# Mutating a nanobody against a pyridoxamine 5'-phosphate oxidase domain protein

The target was the pyridoxamine 5'-phosphate oxidase N-terminal domain-containing protein from Cenarchaeum symbiosum.

Target sequence: MEEPKPFPKQDRDEFLKKQKLLRLATTCPDGTPHVVPVWYEYANGKINIGTNTGTQKARNVKSCPRAGFCVDEGVDAPGVTAVAGSGSANVILDSNVVRNIENSILSRYPMTNTSTGEILDLTDCIIEITPDKYYSW

Starting nanobody, numbered sequentially like the target: QVQLQESGGGLVQAGGSLRLSCAASGYSVSAFINGWYRQAPGKEREFVAAIRSRDRTEYADSVKGRFTISRDNAKNTVYLQMNSLKPEDTAVYYCAAEDPHSPGETYWGQGTQVTVSS

Modelled complex:
């Protein structure tokens, strides 16, 4: 099995732009990790996730403004490729900004089980991650 | 942290009524698509009712006109009002909450037994 090599920054950014699912890690107030799959967009060096202020992930970011992430593809070694990392996180609440970012996110997922209109109705915030550490393989 | 607790099940005669409650913690019911499912012994779990964005409701054909789903955002609770109950409504009833932003993120309660005697 070949030793995995880190991605150059350009290839890392291209991988993050291309993939469809991100595993988001946030920290509950008691220190418990919360990890869920999310739809996202990587743009301008940031990861954007549409959600609702009533969710655990949004409440976790408000109390602990750090998040971890992992994006991968492949199922069989050595065919697994991944970019993971962590960074600062905040919750964007401005309704026009939220709607514009969520529409941009959802444009990447044209075949969803729930209509875009219903997802937008249930979206009142964006989790914005500014990565400051990356790992890849 | 996300927890759903059903209550209100029990034994009732055919033609009677029950109200099930699903108390949620760790999330706001207004942020999710909320639903009720049921499972009779030896059968697969089946859809009963959902309340969606803007309080749009959906029902299985077998319960339309008899069951009403609702929610109280202030109490963070989802309800299922079951009227004109029939023996075939006998099942364990589960509440569920689906986050539409997170594929596959559905939370389930542990269920409450409803038994309708003839």
């Amino acid at each position: 099995m070949e030793e995995p090599k880190p991605f150059p920054k350009q290839d890392r950014d291209e991988f993050l732009k291309k993939q469809k699912l991100l595993r988001l890690a946030t920290t509950c107030p008691d220190g418990t990790p919360h990890v869920v799959p999310v739809w996202y967009e990587y743009a301008n060096g940031k990861i954007n996730i549409g959600t609702n202020t009533g969710t655990q992930k949004a409440r976790n970011v408000k109390s602990c403004p750090r998040a971890g992430f992992c994006v991968d593809e492949g199922v069989d070694a050595p065919g697994v490729t991944a970019v993971a990392g962590s960074g600062s996180a905040n919750v964007i609440l401005d309704s026009n900004v939220v709607r514009n970012i969520e529409n941009s996110i959802l444009s990447r997922y044209p075949m969803t089980n729930t209509s875009t209109g219903e997802i937008l109705d249930l979206t009142d915030c964006i989790i914005e991650i500014t990565p400051d550490k990356y790992y890849s393989w | 942290q996300v927890q759903l607790q059903e209550s209100g099940g029990g034994l009732v005669q055919a033609g009677g009524s029950l109200r099930l409650s699903c108390a949620a913690s760790g999330y706001s019911v207004s942020a999710f698509i909320n639903g009720w499912y049921r499972q009779a012994p030896g059968k697969e779990r089946e859809f009963v009712a959902a309340i969606r964005s803007r309080d749009r409701t959906e029902y299985a054909d077998s319960v339309k006109g008899r069951f009403t789903i609702s929610r109280d955002n202030a109490k963070n609770t989802v309800y299922l009002q079951m009227n004109s109950l029939k023996p075939e409504d006998t099942a364990v009833y589960y509440c569920a909450a689906e986050d539409p932003h997170s594929p596959g993120e559905t939370y389930w309660g542990q269920g409450t037994q409803v038994t309708v005697s003839s």

Every structure and binding effect described here was computed, not measured.

## H101→R

With H101→R, the nanobody was predicted to grip the target far less well than the starting design. H101, in CDR3, had nestled against target G50, T51, L122 and T123 and hydrogen-bonded to T123. Arginine kept that bond and added others to target W39, T51 and N52, but the nanobody shifted, and its S28 and A31 lost their hold on target G54. The longer side chain apparently fitted only at the expense of the original pose.

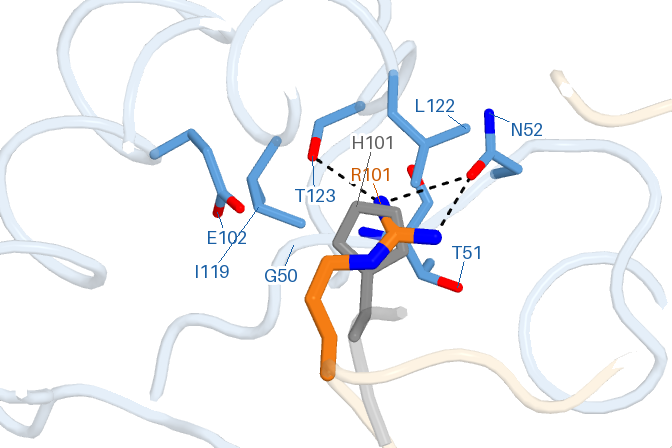
H101→R near target G50, T51, N52, I119, L122 and T123, with the old side chain gray, the new one orange and target residues blue. In every panel, a dashed line is a polar contact in that particular model; the discussion ignores those that don't recur across predictions.

## H101→F

According to the structural model, H101→F decreased binding. Phenylalanine touched the same target residues as histidine, plus N52, T55 and I119, but could not hydrogen-bond to T123. The salt bridge from binder E105 to target K57 also disappeared. Broader packing did not seem to make up for the lost polar interactions.

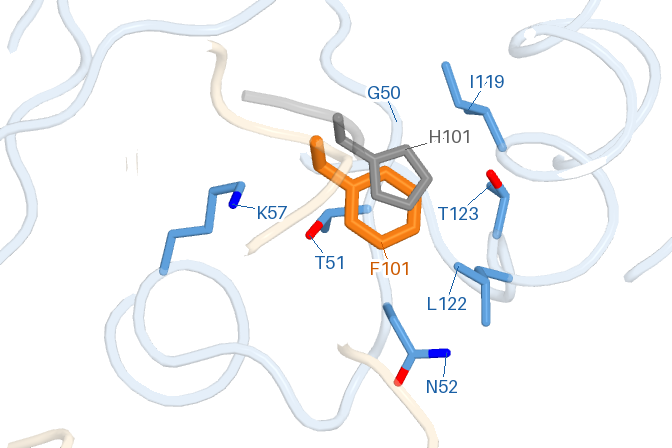
H101→F among target G50, T51, N52, I119, L122 and T123.

## P100→M

Under P100→M, predicted affinity went up, and this variant became the current lead. The CDR3 proline had touched only L122 of the target, whereas methionine lay along E118, I119 and L122 on one helix. Binder I33 also came into contact with E118 and L122. A flexible, nonpolar side chain probably covered this surface more fully, enough to outweigh binder E105 letting go of target V36 and K57.

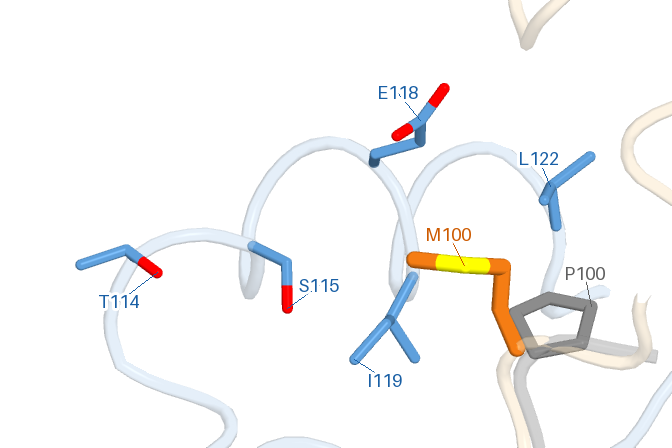
P100→M beside target S115, E118, I119 and L122.

## A31→N

A31→N pushed modelled binding sharply downward from the current lead. In CDR1, A31 had rested against target N52 and G54; asparagine kept only N52. Nearby, binder S28 lost its backbone hydrogen bond and packing with target G54, along with its hydrogen bond to R59. I suspect the larger, polar side chain kept CDR1 from lying close to that target loop.

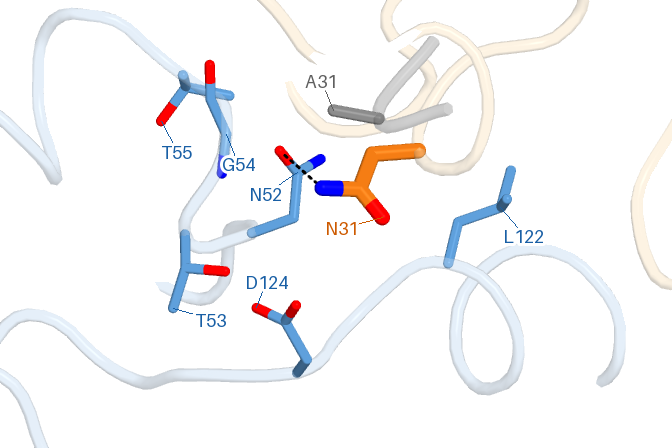
A31→N next to target N52, T53, G54 and T55.

## S53→D

With S53→D, the expected grip was weaker than the current lead's. This CDR2 serine had hydrogen-bonded to target E118 and D121. Aspartate still packed against them and L122, but lost the hydrogen bonds and placed a negative charge beside those acids. Repulsion is the likely cost, and the return of binder E105 to target V36 and K57 did not offset it.

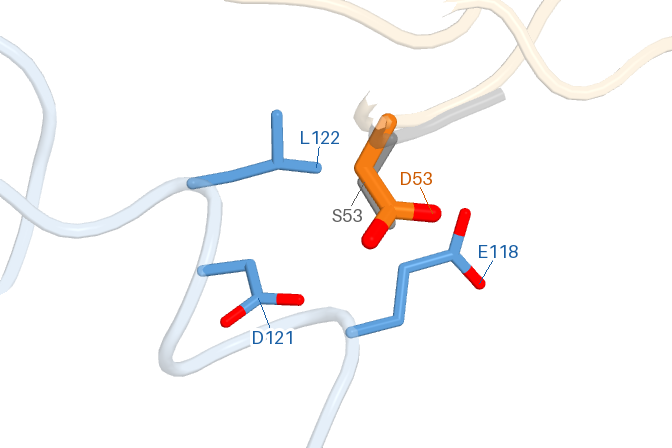
S53→D facing target E118, D121 and L122.

## G26→A

In the structural model, G26→A left binding essentially unaffected, so the current lead stood. The CDR1 glycine had only grazed target G54, T55, Q56 and R59, and alanine brushed just Q56 and R59. The backbone hydrogen bond from binder Q1 to target Q56 went missing, suggesting that this edge of the interface contributed little.

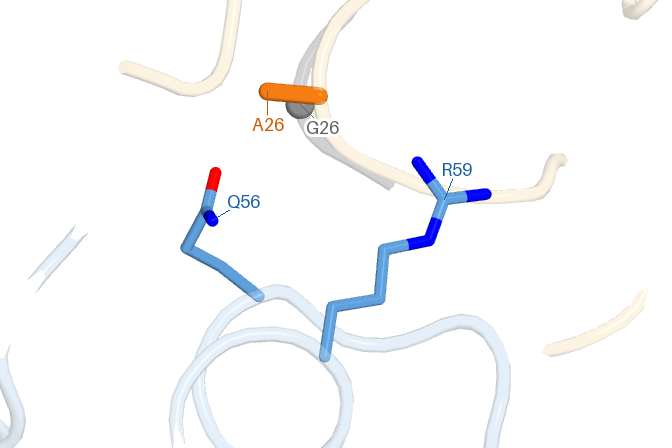
G26→A near target Q56 and R59.

## M100→W

Under M100→W, computed affinity fell steeply. Methionine had covered target E118, I119 and L122, but tryptophan touched only L122, as proline had. Binder I33 came away from the same helix, and Q1 lost its bond to target Q56. Hydrophobicity alone was evidently not enough: a slender chain could probably follow this surface where a broad, rigid ring could not.

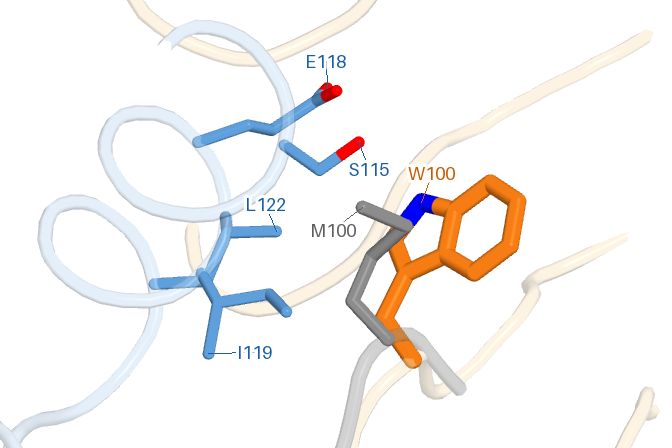
M100→W alongside target S115, E118, I119 and L122.

## F32→Y

F32→Y moved predicted binding nowhere in particular and was not kept. Either aromatic ring at this CDR1 position packed against target T55. The added hydroxyl found no hydrogen-bonding partner on the target, which would explain why it made so little difference.

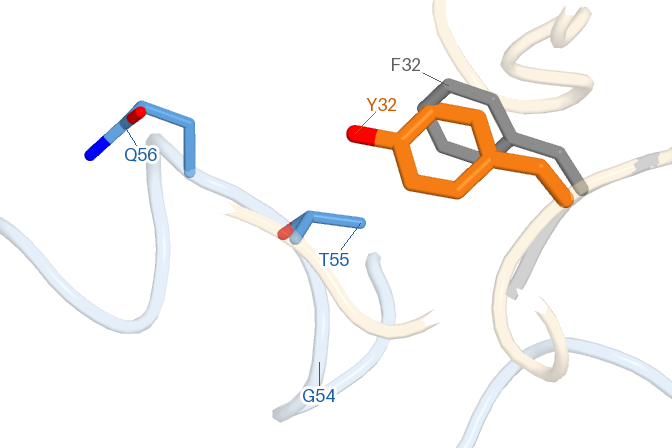
F32→Y by target G54, T55 and Q56.

## S30→T

With S30→T, the nanobody was predicted to hold on about as well as the current lead, which stayed in place. The CDR1 serine had made only glancing contact with target L122, and threonine merely skimmed L122 and N52. The extra methyl group was presumably too far out to matter.

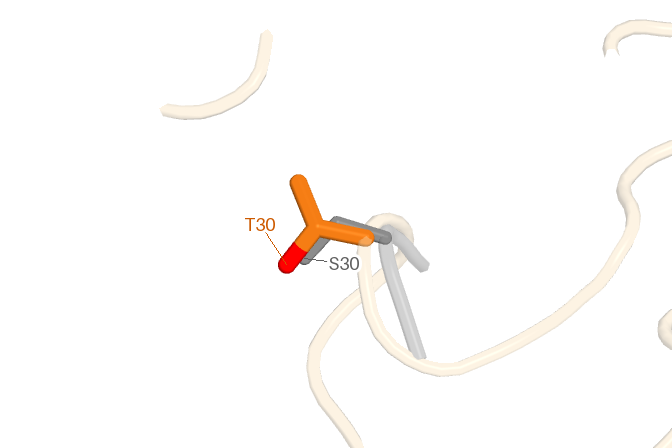
S30→T, with no target residue close enough to be drawn.

## R54→T

According to the model, R54→T decreased binding greatly. This CDR2 arginine had packed against target D121 and formed a salt bridge with it, while the short, neutral threonine made no lasting contact. Binder S53 also lost its hydrogen bonding to target E118, and I33 slipped off L122. The arginine's reach and charge appeared to help hold its neighbours against the acidic helix.

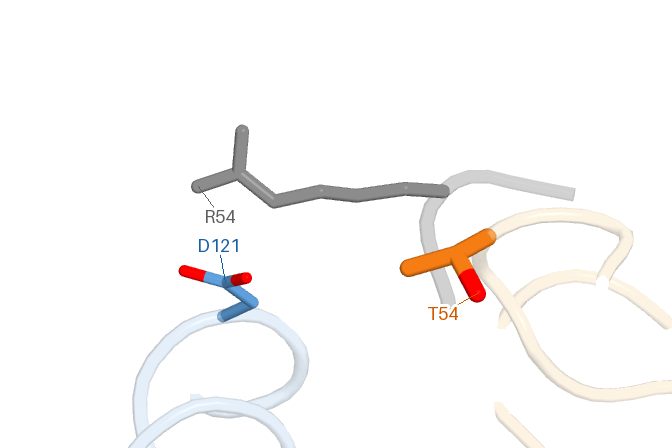
R54→T opposite target D121.

## Y107→T

Under Y107→T, expected affinity held steady, and the mutation was not carried forward. The CDR3 tyrosine had been only fleetingly in touch with target V36, and threonine had no steady contact at all. Removing a whole ring at so little cost suggested that this position lay outside the working interface.

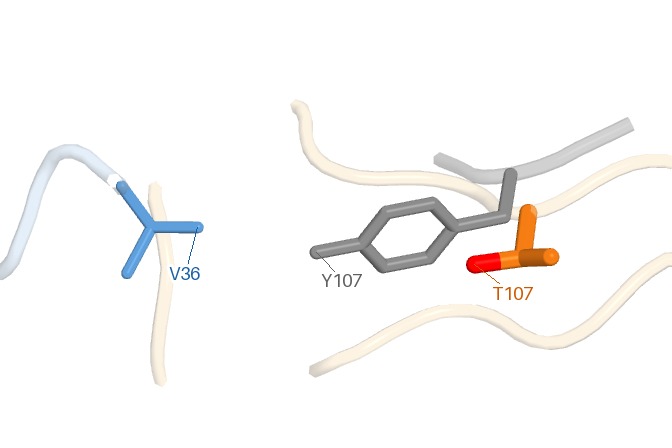
Y107→T near target V36.

## S102→E

S102→E pushed predicted binding upward, and the variant carrying P100→M + S102→E became the current lead. The CDR3 serine had hydrogen-bonded to the backbone of target P37. Glutamate gave that up to pack on target V36 and form a salt bridge with K57, the same partners that binder E105 had released with P100→M.

The backbone of binder M100 also gained a hydrogen bond to target W39, while binder A31 lost contact with G54. The likeliest benefit was an acid long enough to reach the lysine, perhaps helped by a better-seated CDR3.

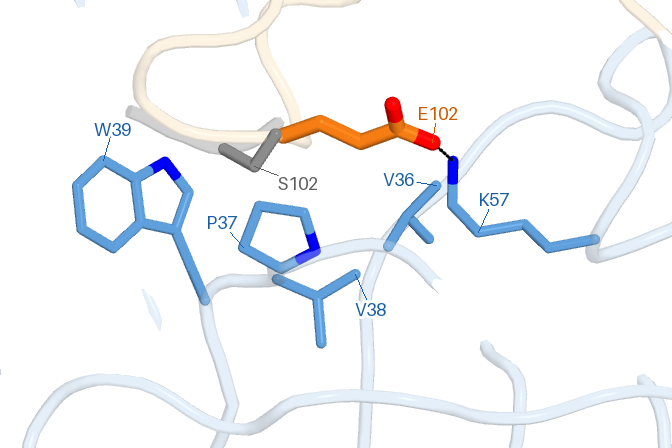
S102→E with target V36, P37, V38, W39 and K57.

## H101→F on the P100→M + S102→E background

With H101→F in this setting, the modelled grip was far weaker than the current lead's. Phenylalanine again added packing, here on target N52 and I119, and again forfeited the hydrogen bond to T123. The salt bridge from binder D99 to target K57 broke as well, and binder Q1 and I33 lost their contacts with target Q56 and L122, respectively. On both backgrounds, the larger nonpolar ring seemed to disturb interactions beyond its own site.

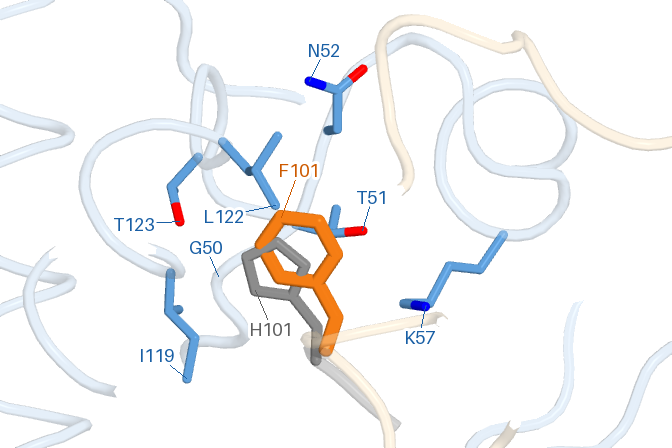
H101→F with target G50, T51, N52, K57, I119, L122 and T123.

## S28→N

The structural model showed binding practically unchanged by S28→N, so serine was retained. Both residues packed on target G54, made a backbone-to-backbone hydrogen bond with it, and hydrogen-bonded to R59. The main-chain bond needs no particular side chain, and an amide could evidently stand in for a hydroxyl opposite the arginine.

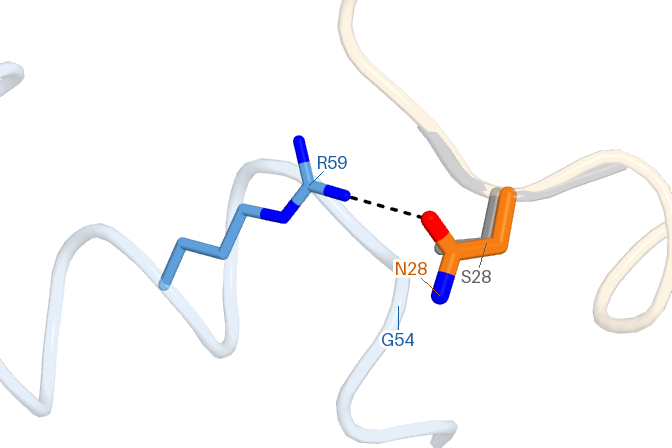
S28→N against target G54 and R59.

## S53→R

Under S53→R, predicted affinity dropped a long way. Serine had packed against target E118, D121 and L122 and hydrogen-bonded to D121. Despite its complementary charge, arginine formed no salt bridge; it left E118 and bonded to the backbone of D121. Binder R54 lost its packing on D121 and I33 its packing on L122, although A31 regained target G54. Since aspartate had also lowered predicted binding, this spot probably suited a small, neutral hydrogen-bonding residue better than either charge.

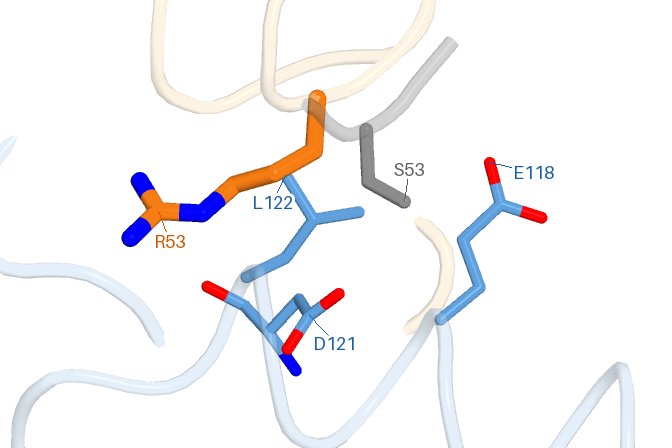
S53→R next to target E118, D121 and L122.

## H101→R on the P100→M + S102→E background

H101→R sent computed binding steeply downward here too. Arginine kept the hydrogen bond to target T123, added one to the backbone of L122 and touched I119, but no longer packed on G50 or T123. The backbone bonds from binder M100 to target W39 and from Q1 to Q56 were lost. Bonding to T123 was therefore not sufficient, and histidine's compact shape probably mattered as well.

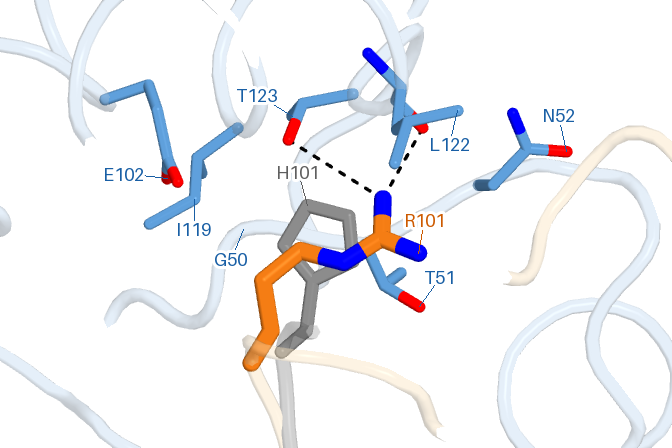
H101→R surrounded by target G50, T51, N52, I119, L122 and T123.

## D99→H

With D99→H, the nanobody was predicted to grip far less well, and the current lead was kept. The CDR3 aspartate had formed a salt bridge with target K57. The histidine variant could not be placed reliably on the target, so its contacts remained unknown. Losing the negative charge is a plausible cause, but the ring's bulk could also have contributed.

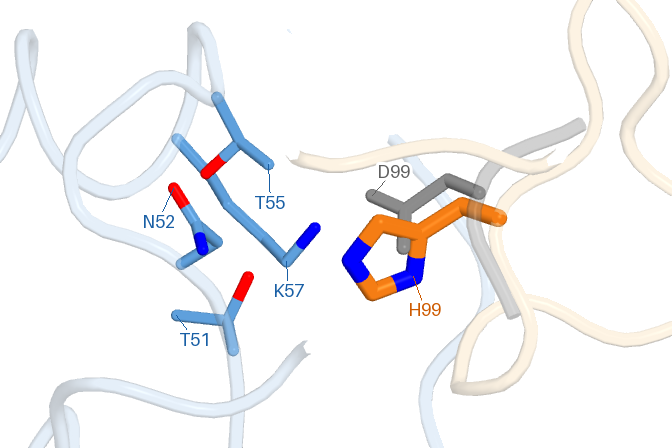
D99→H near target T51, N52, T55 and K57.

## The final design and what this target wants

The best design overall carried P100→M + S102→E. It was predicted to bind better than the starting nanobody, with a confidently modelled interface.

Final sequence: QVQLQESGGGLVQAGGSLRLSCAASGYSVSAFINGWYRQAPGKEREFVAAIRSRDRTEYADSVKGRFTISRDNAKNTVYLQMNSLKPEDTAVYYCAAEDMHEPGETYWGQGTQVTVSS

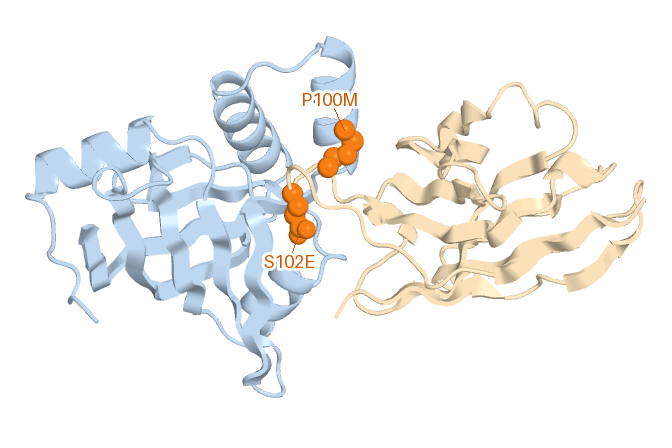
The whole final complex, with the target pale blue, the nanobody pale orange and the side chains changed by P100→M + S102→E as orange spheres.

The predictions favored a CDR3 matched closely in both shape and charge. Binder position 100 did best with flexible, nonpolar methionine along target E118, I119 and L122, and position 101 with compact, polar histidine against target G50, T51, L122 and T123. On either side, binder D99 and E102 supplied acids for target K57. Binder P103 lay against target L21, P37, V38 and W39, but was never varied.

In CDR2, the models favored a long, basic residue at 54 for target D121 and a small, neutral serine at 53. Binder R52 and R56 paired with target E118, though neither was tested. In CDR1, they favored a small alanine at 31 beside the target's N52–G54 loop, and accepted serine or asparagine at 28 and either aromatic ring tried at 32. The mutations at peripheral positions 26, 30 and 107 made little difference.

The predictions argued against a bulky ring at binder position 100, larger residues at 31 or 101, either charge at 53, and giving up the charges of R54 or D99. Extra contacts at the mutated residue were a poor guide, since several variants gained them while their neighbours lost hold of the target.